# Reading a two-helix binder against a strand-rich target

The target is a DUF4424 domain-containing protein from Ignavibacteria, and the sequence shown may be one domain of it. The binder is a 63-residue minibinder.

Target sequence: MKGLLNIIFLFQIALSNNTILPQPLLFSKEAIEIKIYDGYTIVNGDYTFKNKNKNELTRALFYPFPVNLSSSYPDSIFVFEQDIKAMPFTRSSTGIHFSIKVLPDSETTIKVSYRQKLTSEEMKYILTSTQSWKQPLEKAEYKILLTKKFELTNLSLKPDKKDSNSTYNIYYITKENFMPETDLIVKWARRGK

Starting binder sequence: NKEKEKELYKLFEELAEEINEKYIEEHKDEKGEEYDKNFKEFSDIVFDILREIYFEVLDEIRA

The two are predicted to dock like this:
């Protein structure tokens, strides 16, 4: 009987202490630029992570690429911390792996940039990987630059603003408190066809 | 040639880091939101220019 009461008491202590568990690293913001050319796309992403803990956090990240029959594995990939330091990464068949450190009570921004060859008039940017973070993005910005030889035929997220210059038609998407449920899909056709 | 591609990639990384570090040194007495905005604009332009050169040379190496 005494042994059972001690077990129940220790279980009660463990339950009462669960509210002091450290907070996870937060994926708080992304700003993505997608340039679409004839036969390839260039993606440039800035990703902000917050550490609300009193201790430094290190986290291994997987960055997925949308590799399929019409979209090749990227033929160039750059990863920079805070726009200054190139970061080491390793390749897999579907993406890259790298680690980030975030100082206590601070944030860091990582740049990932890649070029992807395309054999169809469609591209994807993977958004649904955000779901693994369990928290919505505080802010997300998407800027799609489509060369003027093309006309947009489908965009899976509704643009807030449109613009143009001599080279591009430009589509802007801004989201707050955003949990993506689908990936970003862009489809186009050659103008005058 | 994979060896030439690795050299080009390393050169891109080294140039990007060196140019951005030089900006930081030249503006070492500046701080705040205005500085952060100006550095971001500068570093994005540098990255875009170097990336265009990188792709042109890469495509020639692979041709």
């Amino acid at each position: 009987m005494k042994g059972l009461l001690n077990i129940i008491f220790l279980f009660q202590i463990a339950l009462s202490n669960n509210t002091i568990l450290p907070q996870p690293l937060l994926f708080s913001k992304e700003a993505i630029e997608i340039k679409i050319y004839d036969g390839y796309t260039i993606v440039n992403g800035d990703y902000t992570f917050k550490n609300k803990n009193k201790n430094e956090l290190t986290r291994a990240l997987f960055y997925p690429f949308p590799v399929n029959l019409s979209s090749s594995y990227p033929d160039s990939i750059f990863v920079f911390e805070q726009d200054i330091k190139a970061m080491p990464f390793t390749r897999s068949s579907t993406g890259i792996h790298f680690s980030i450190k975030v100082l206590p009570d601070s944030e860091t921004t990582i740049k990932v940039s890649y070029r992807q060859k395309l054999t169809s008039e469609e591209m994807k940017y993977i958004l649904t990987s955000t779901q693994s973070w369990k928290q919505p993005l505080e802010k997300a910005e998407y800027k799609i630059l489509l060369t003027k030889k093309f006309e947009l035929t489908n965009l899976s997220l509704k643009p807030d603003k449109k613009d143009s210059n001599s080279t591009y038609n430009i589509y802007y998407i801004t989201k707050e408190n955003f949990m993506p449920e689908t990936d970003l899909i862009v489809k186009w056709a050659r103008r005058g066809k | 040639n994979k060896e030439k591609e690795k050299e080009l990639y390393k050169l891109f990384e080294e140039l990007a880091e060196e140019i951005n570090e030089k900006y930081i040194e030249e503006h070492k007495d500046e701080k705040g939101e205005e500085y952060d905005k100006n550095f971001k604009e500068f570093s994005d332009i540098v990255f875009d220019i170097l990336r265009e050169i990188y792709f042109e040379v890469l495509d020639e190496i692979r041709a």

## How the starting design sits

The binder lays two helices across target strands. In helix 1, binder Y9 and F12 cover target I77, F78 and F80, while E13, A16, E17, N20 and I24 run along toward A86, K85, D83 and I84. In helix 2, K40 and D44 meet a charged patch of target D46, D83 and K111. F47 and Y54 rest on greasy and small residues around F78, and R51, F55, D59 and R62 reach I42, S113, R115 and D75.

These structures and binding effects are all computed, not measured, and only experiments could confirm them. Each mutant is compared with the template, the best design so far, and replaces it only if predicted to bind better.

## Charged patch, aromatic face and the far end of helix 2

Q: Is binding predicted to be better after K40R/F55Q, or not?

A: Not. It's predicted to be far worse. In the template, K40 forms salt bridges with target D46 and D83, and F55 packs against I42 and R115. The mutant has no reliable modelled placement, so its new contacts can't be read. Arginine keeps the positive charge, but glutamine gives up an aromatic surface, which may hurt. The pair doesn't separate the two effects.

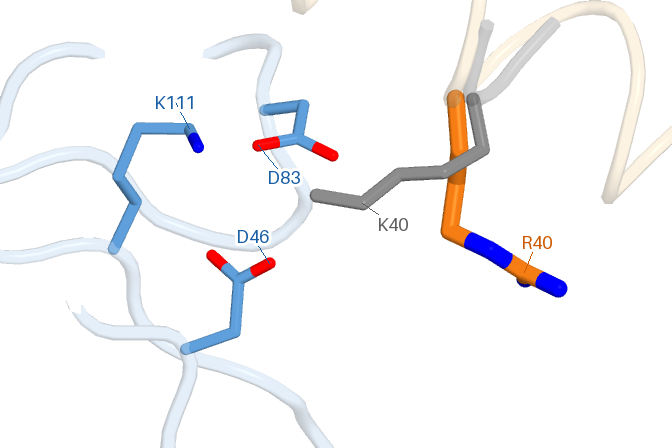
K40R, with the mutant laid onto the template's pose, near target D46, D83 and K111; the old side chain is gray, the new one orange and the target blue. Dashes in these pictures mark polar contacts in a single prediction; the description keeps to bonds found in a majority of the models.

Q: Would Y9Q/F12M be considered an affinity-maturing change?

A: No, it is predicted to erode affinity badly. Template Y9 hydrogen-bonds to the backbone of target I77 and packs on I77 and F78; F12 packs on F78 and F80. The model can't settle on a pose for the mutant. Both mutations remove an aromatic ring from a greasy surface, a plausible cause, though neither is tested alone.

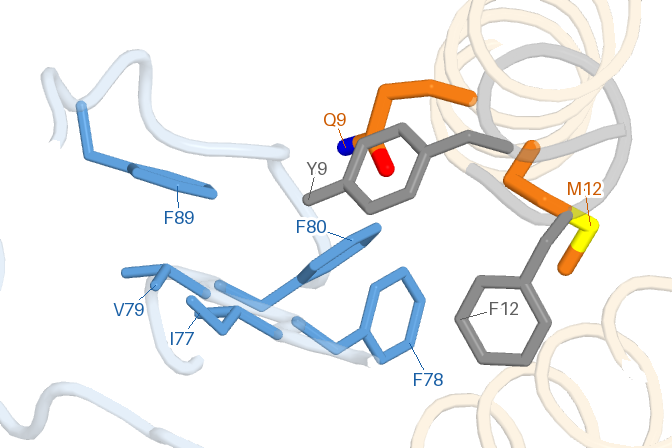
Y9Q and F12M near target I77, F78, V79, F80 and F89.

Q: Tighter or looser predicted binding after F55L/D59P?

A: Looser, by a wide margin. F55 touches target I42 and R115, and D59 makes a salt bridge with R115. The prediction offers no trustworthy pose for the replacements. Proline tends to disrupt a helix and also removes the charge that pairs with R115, so D59P is a reasonable suspect, but the pair can't prove it.

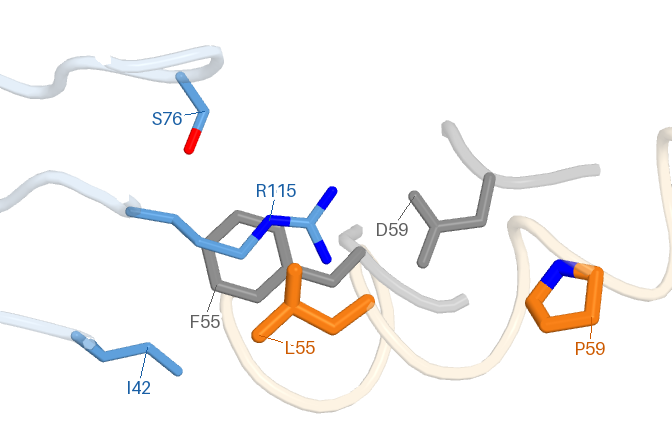
F55L and D59P, with the mutant laid onto the template's pose, near target I42, S76 and R115.

## The edge of helix 1

Q: Is binding predicted to be better after E13M/N20I, or not?

A: Not. It's predicted to be far worse. E13 packs on target A86, and N20 hydrogen-bonds to the backbone of D83. The mutant's placement is too uncertain to show what follows. Isoleucine can't make N20's side-chain hydrogen bond, which may matter; how much E13M contributes stays open.

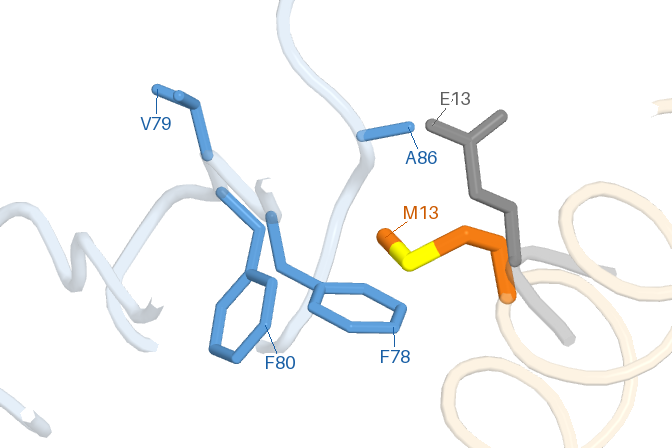
E13M near target F78, V79, F80 and A86.

Q: Would E13L/F39M be considered an affinity-maturing change?

A: No, affinity is predicted to stay about flat, and the template is kept. L13 reaches target F80 as well as A86, the only contact of E13. M39, in helix 2, gives up F39's packing on I84 and only grazes D83, while Y9 loses its packing on I77. The greasy gain at 13 may be offset by losses elsewhere.

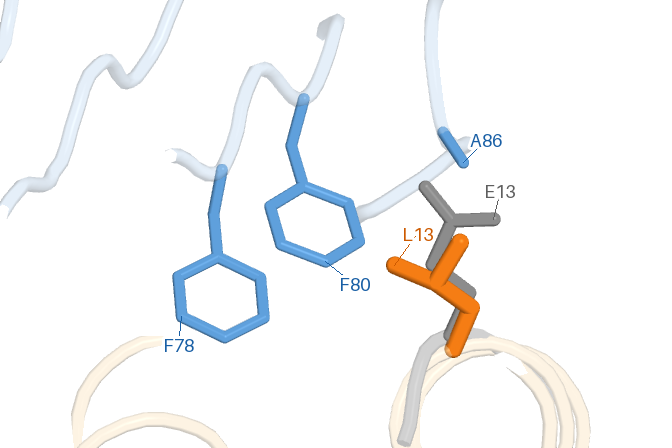
E13L near target F78, F80 and A86.

## The lysine and aspartate of helix 2

Q: Tighter or looser predicted binding after K40N/D44V?

A: Looser, and heavily so. K40 pairs with target D46 and D83, while D44 pairs with K111 despite sitting near those same two acids. The mutant yields no dependable pose. Both mutations erase a charge that has an opposite partner on the target, which likely weakens the patch, though their shares can't be divided.

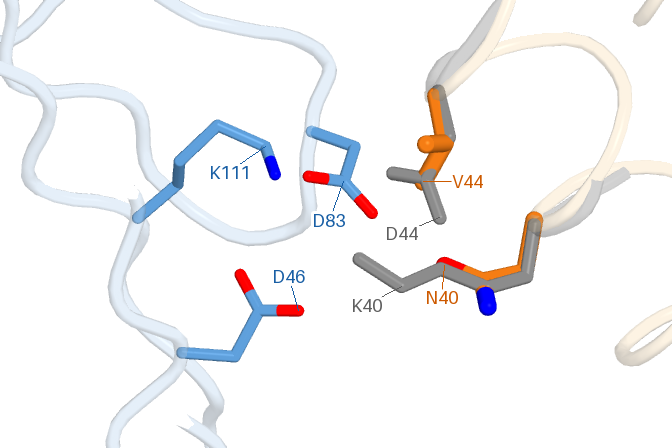
D44V and K40N, with the mutant laid onto the template's pose, near target D46, D83 and K111.

Q: Is binding predicted to be better after D44A/R62L, or not?

A: Not. It's predicted to be far worse. D44 holds its salt bridge to target K111; R62 makes a salt bridge with D75 and hydrogen-bonds to its backbone. Neither alanine nor leucine can replace these charges, a likely reason the model loses confidence in the pose. Which loss weighs more is unknown.

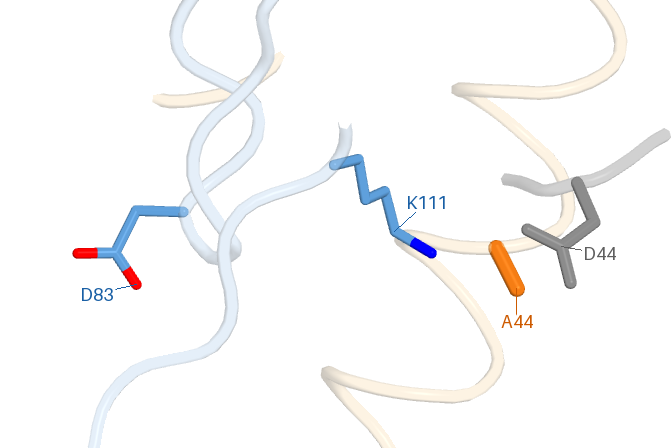
D44A near target D83 and K111.

Q: Would F12Y/K40W be considered an affinity-maturing change?

A: No, it is predicted to erode affinity severely. F12 packs on target F78 and F80, and K40 bridges D46 and D83. No firm pose emerges for the mutant. Tryptophan is large and uncharged, so it can't pair with the two acids; tyrosine's added hydroxyl may also suit the greasy site poorly. The two aren't separated.

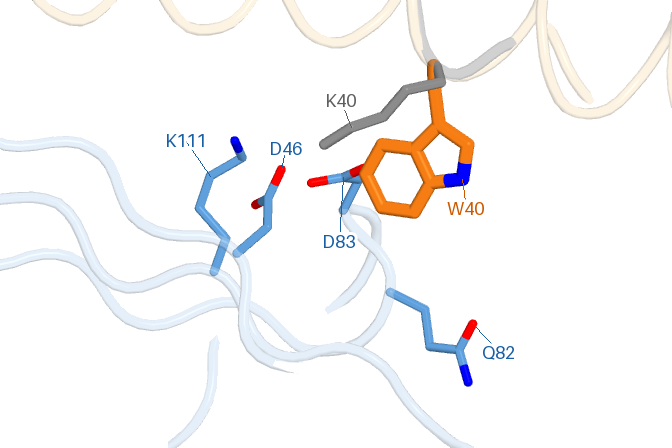
K40W, with the mutant laid onto the template's pose, near target D46, Q82, D83 and K111.

Q: Tighter or looser predicted binding after E13D/E52Q?

A: Looser, by a lot. E13 packs on target A86, while E52 in helix 2 makes only slight contact with Y37. The mutant can't be placed with confidence. Aspartate is shorter than glutamate and may reach A86 less well, but these modest contacts don't really explain so large a drop.

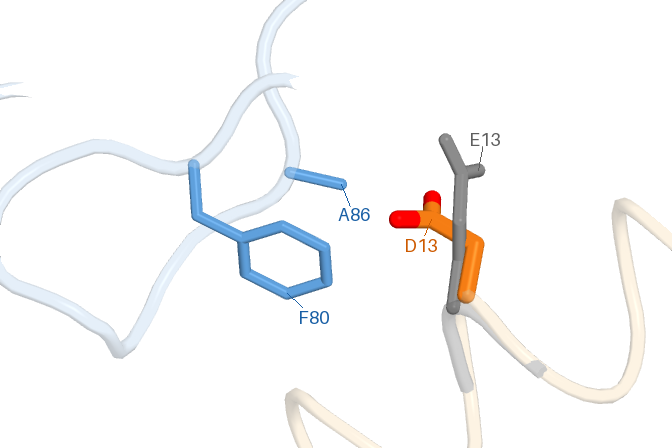
E13D, with the mutant laid onto the template's pose, near target F80 and A86.

## Aromatic anchors on both helices

Q: Is binding predicted to be better after Y54D/F55Q, or not?

A: Not. It's predicted to be far worse. Y54 packs on target S76 and F78, and its neighbor F55 on I42 and R115. The mutant's pose is unresolved. Two aromatic rings give way to polar side chains, one of them charged, which probably costs greasy contact; the pair doesn't say which counts most.

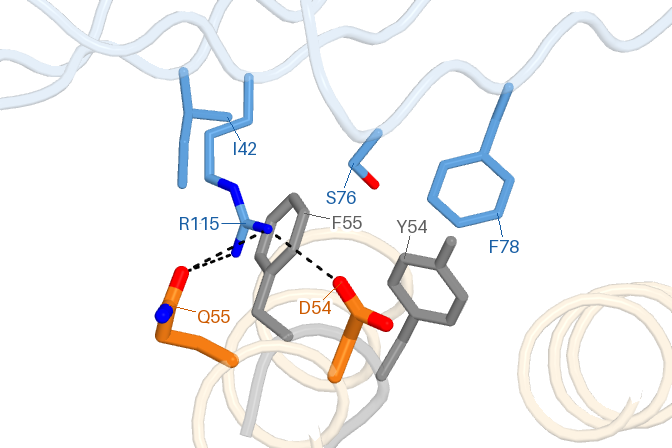
Y54D and F55Q near target I42, S76, F78 and R115.

Q: Would Y9W/F39M be considered an affinity-maturing change?

A: No, it is predicted to erode affinity strongly. Y9 bonds to the backbone of target I77 and packs on I77 and F78; F39 packs on I84. The model gives no clear pose. Tryptophan stays aromatic but is bulkier, so it may not fit where tyrosine does. F39M is also present in the roughly neutral E13L/F39M mutant, which points suspicion at Y9W without isolating it.

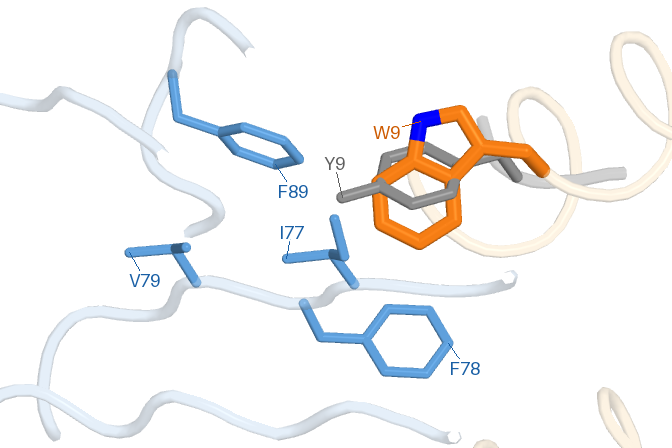
Y9W near target I77, F78, V79 and F89.

Q: Tighter or looser predicted binding after E13Q/K40L?

A: Looser, again by a wide margin. E13 packs on target A86; K40 holds D46 and D83. The mutant has no pose worth interpreting. Leucine can't form K40's salt bridges, a likely cost, while the effect of E13Q remains unclear.

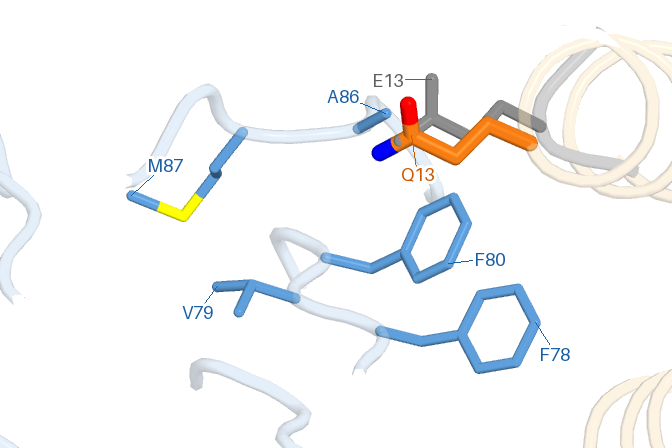
E13Q near target F78, V79, F80, A86 and M87.

Q: Is binding predicted to be better after E13I/E17K, or not?

A: Better, yes, so both mutations enter the template. I13 keeps the packing on target A86. K17 gives up E17's packing on K85 and its hydrogen bond to the A86 backbone, and merely brushes I84. F39 gains packing on D83, while Y9 loses I77 and Y54 loses S76. A greasy isoleucine may suit A86 better than a charged glutamate, but the contact changes are mixed and the pair shares the credit.

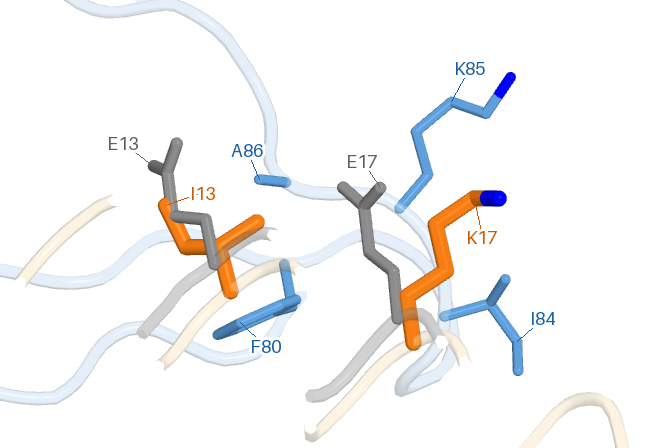
E13I and E17K near target F80, I84, K85 and A86.

## The middle of helix 2

Q: Would F47I/E52Y be considered an affinity-maturing change?

A: No, it is predicted to erode affinity greatly. F47 packs on target F78, F80, K111 and S113, whereas E52 has only slight contact with Y37. The mutant can't be placed reliably. Isoleucine lacks the aromatic ring and may cover less of this broad site; E52Y can't be ruled out as a cause.

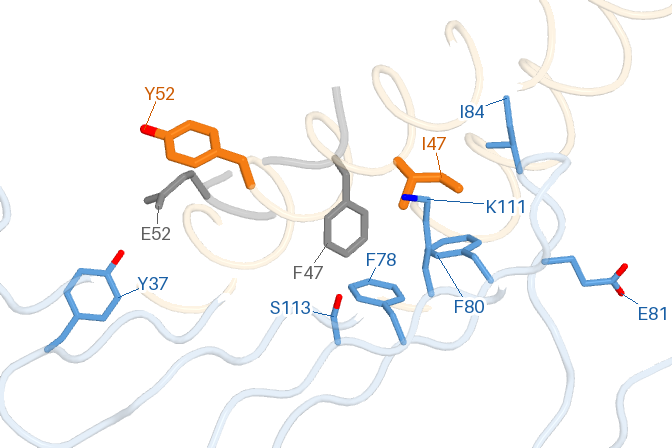
F47I and E52Y near target Y37, F78, F80, E81, I84, K111 and S113.

Q: Tighter or looser predicted binding after I24F/Y54E?

A: Looser, and by far. I24 in helix 1 packs on target I84, and Y54 now packs on F78 alone. The mutant's pose is not credible enough to read. A charged glutamate is a poor match for greasy F78, and phenylalanine may be too large beside I84. Either could contribute.

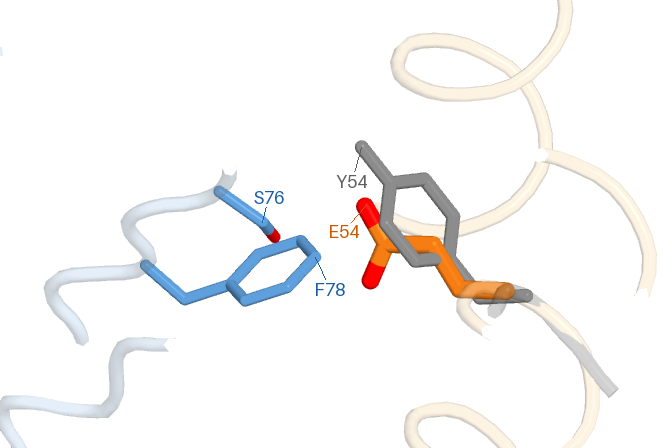
Y54E, with the mutant laid onto the template's pose, near target S76 and F78.

Q: Is binding predicted to be better after S43A/F55L, or not?

A: Better, yes, and both mutations join the template. A43 loses S43's hydrogen bond to target D83 but keeps packing there. L55 keeps I42 and R115 while letting go of S76. Leucine evidently can still cover I42, though the contacts, which only shrink, don't explain the gain.

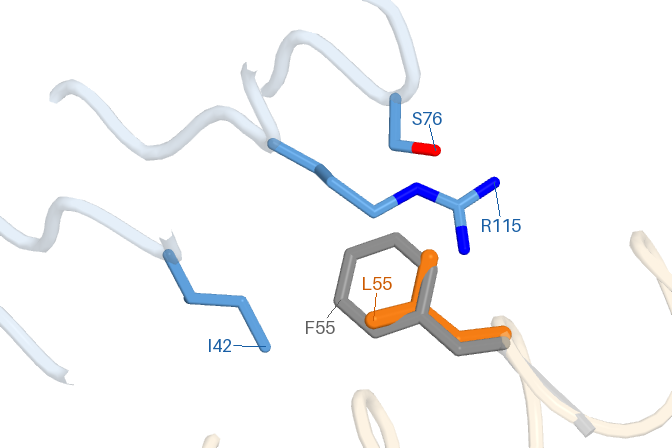
F55L near target I42, S76 and R115.

Q: Would K40Q/R51E be considered an affinity-maturing change?

A: No, it is predicted to erode affinity sharply. The binder shifts to a different pose. Q40 loses the salt bridges to target D46 and D83 and just grazes I77 and F89. R51 packs on I42, F78, S113 and Y114 and hydrogen-bonds to S113 and the S76 backbone; E51 only skims I84. Losing K40's charge and reversing R51's may together undo the original placement.

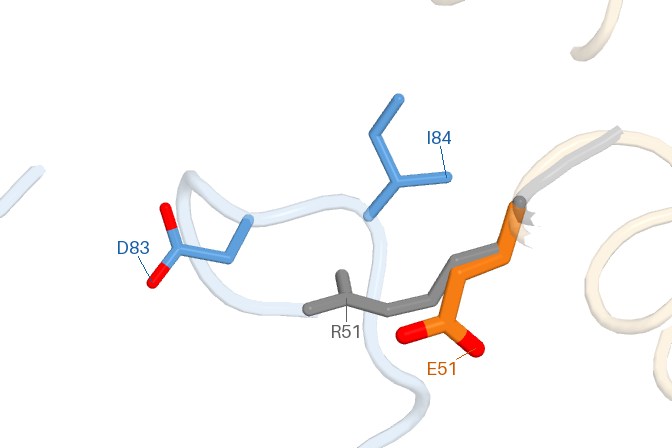
R51E, with the old binder laid onto the new pose, near target D83 and I84.

Q: Tighter or looser predicted binding after Y35G/R51Q?

A: Tighter, and both mutations are carried forward. Binder position 35 has no steady target contact before or after, so the contacts can't explain its share. Q51 hydrogen-bonds to target N44 and S113, giving up R51's wider packing and its bond to the S76 backbone. F47 gains N44 and loses F78. An uncharged polar side chain plausibly suits N44 and S113, but the pair leaves the credit shared.

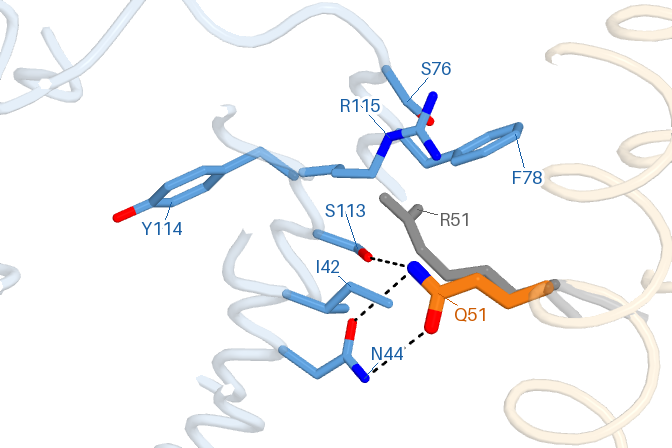
R51Q near target I42, N44, S76, F78, S113, Y114 and R115.

## The final interface

The best design carries E13I, E17K, S43A, F55L, Y35G and R51Q, and is predicted to bind far better than the start.

Final binder sequence: NKEKEKELYKLFIELAKEINEKYIEEHKDEKGEEGDKNFKEFADIVFDILQEIYLEVLDEIRA

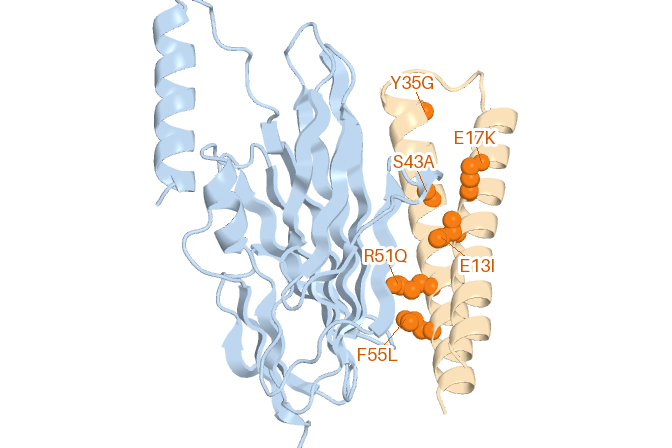
The whole final complex, with the target pale blue, the binder pale orange and the side chains that differ from the start shown as orange spheres.

## What this target wants from a binder

The predictions favor aromatic side chains at binder Y9, F12, F47 and Y54, facing target I77, F78 and F80. Every replacement tried there fares far worse, always alongside a second mutation. Position 55 is more tolerant: leucine appears in one improved pair and one failed pair, while glutamine appears only in failures.

They also favor charges that meet their opposites: K40 with target D46 and D83, D44 with K111, D59 with R115 and R62 with D75. No substitute tried at these positions helps, even arginine at 40, though none is tested alone. N20's hydrogen bond to the D83 backbone also looks worth keeping.

Near A86, greasy isoleucine at 13 is part of an improved pair, but leucine comes out neutral and methionine fails in their own pairs, so greasiness alone is no guarantee. At 51, glutamine facing N44 and S113 looks promising, while glutamate doesn't. The main things to avoid are acids or glutamine in the aromatic sites, uncharged residues in place of the paired charges, and probably proline within helix 2.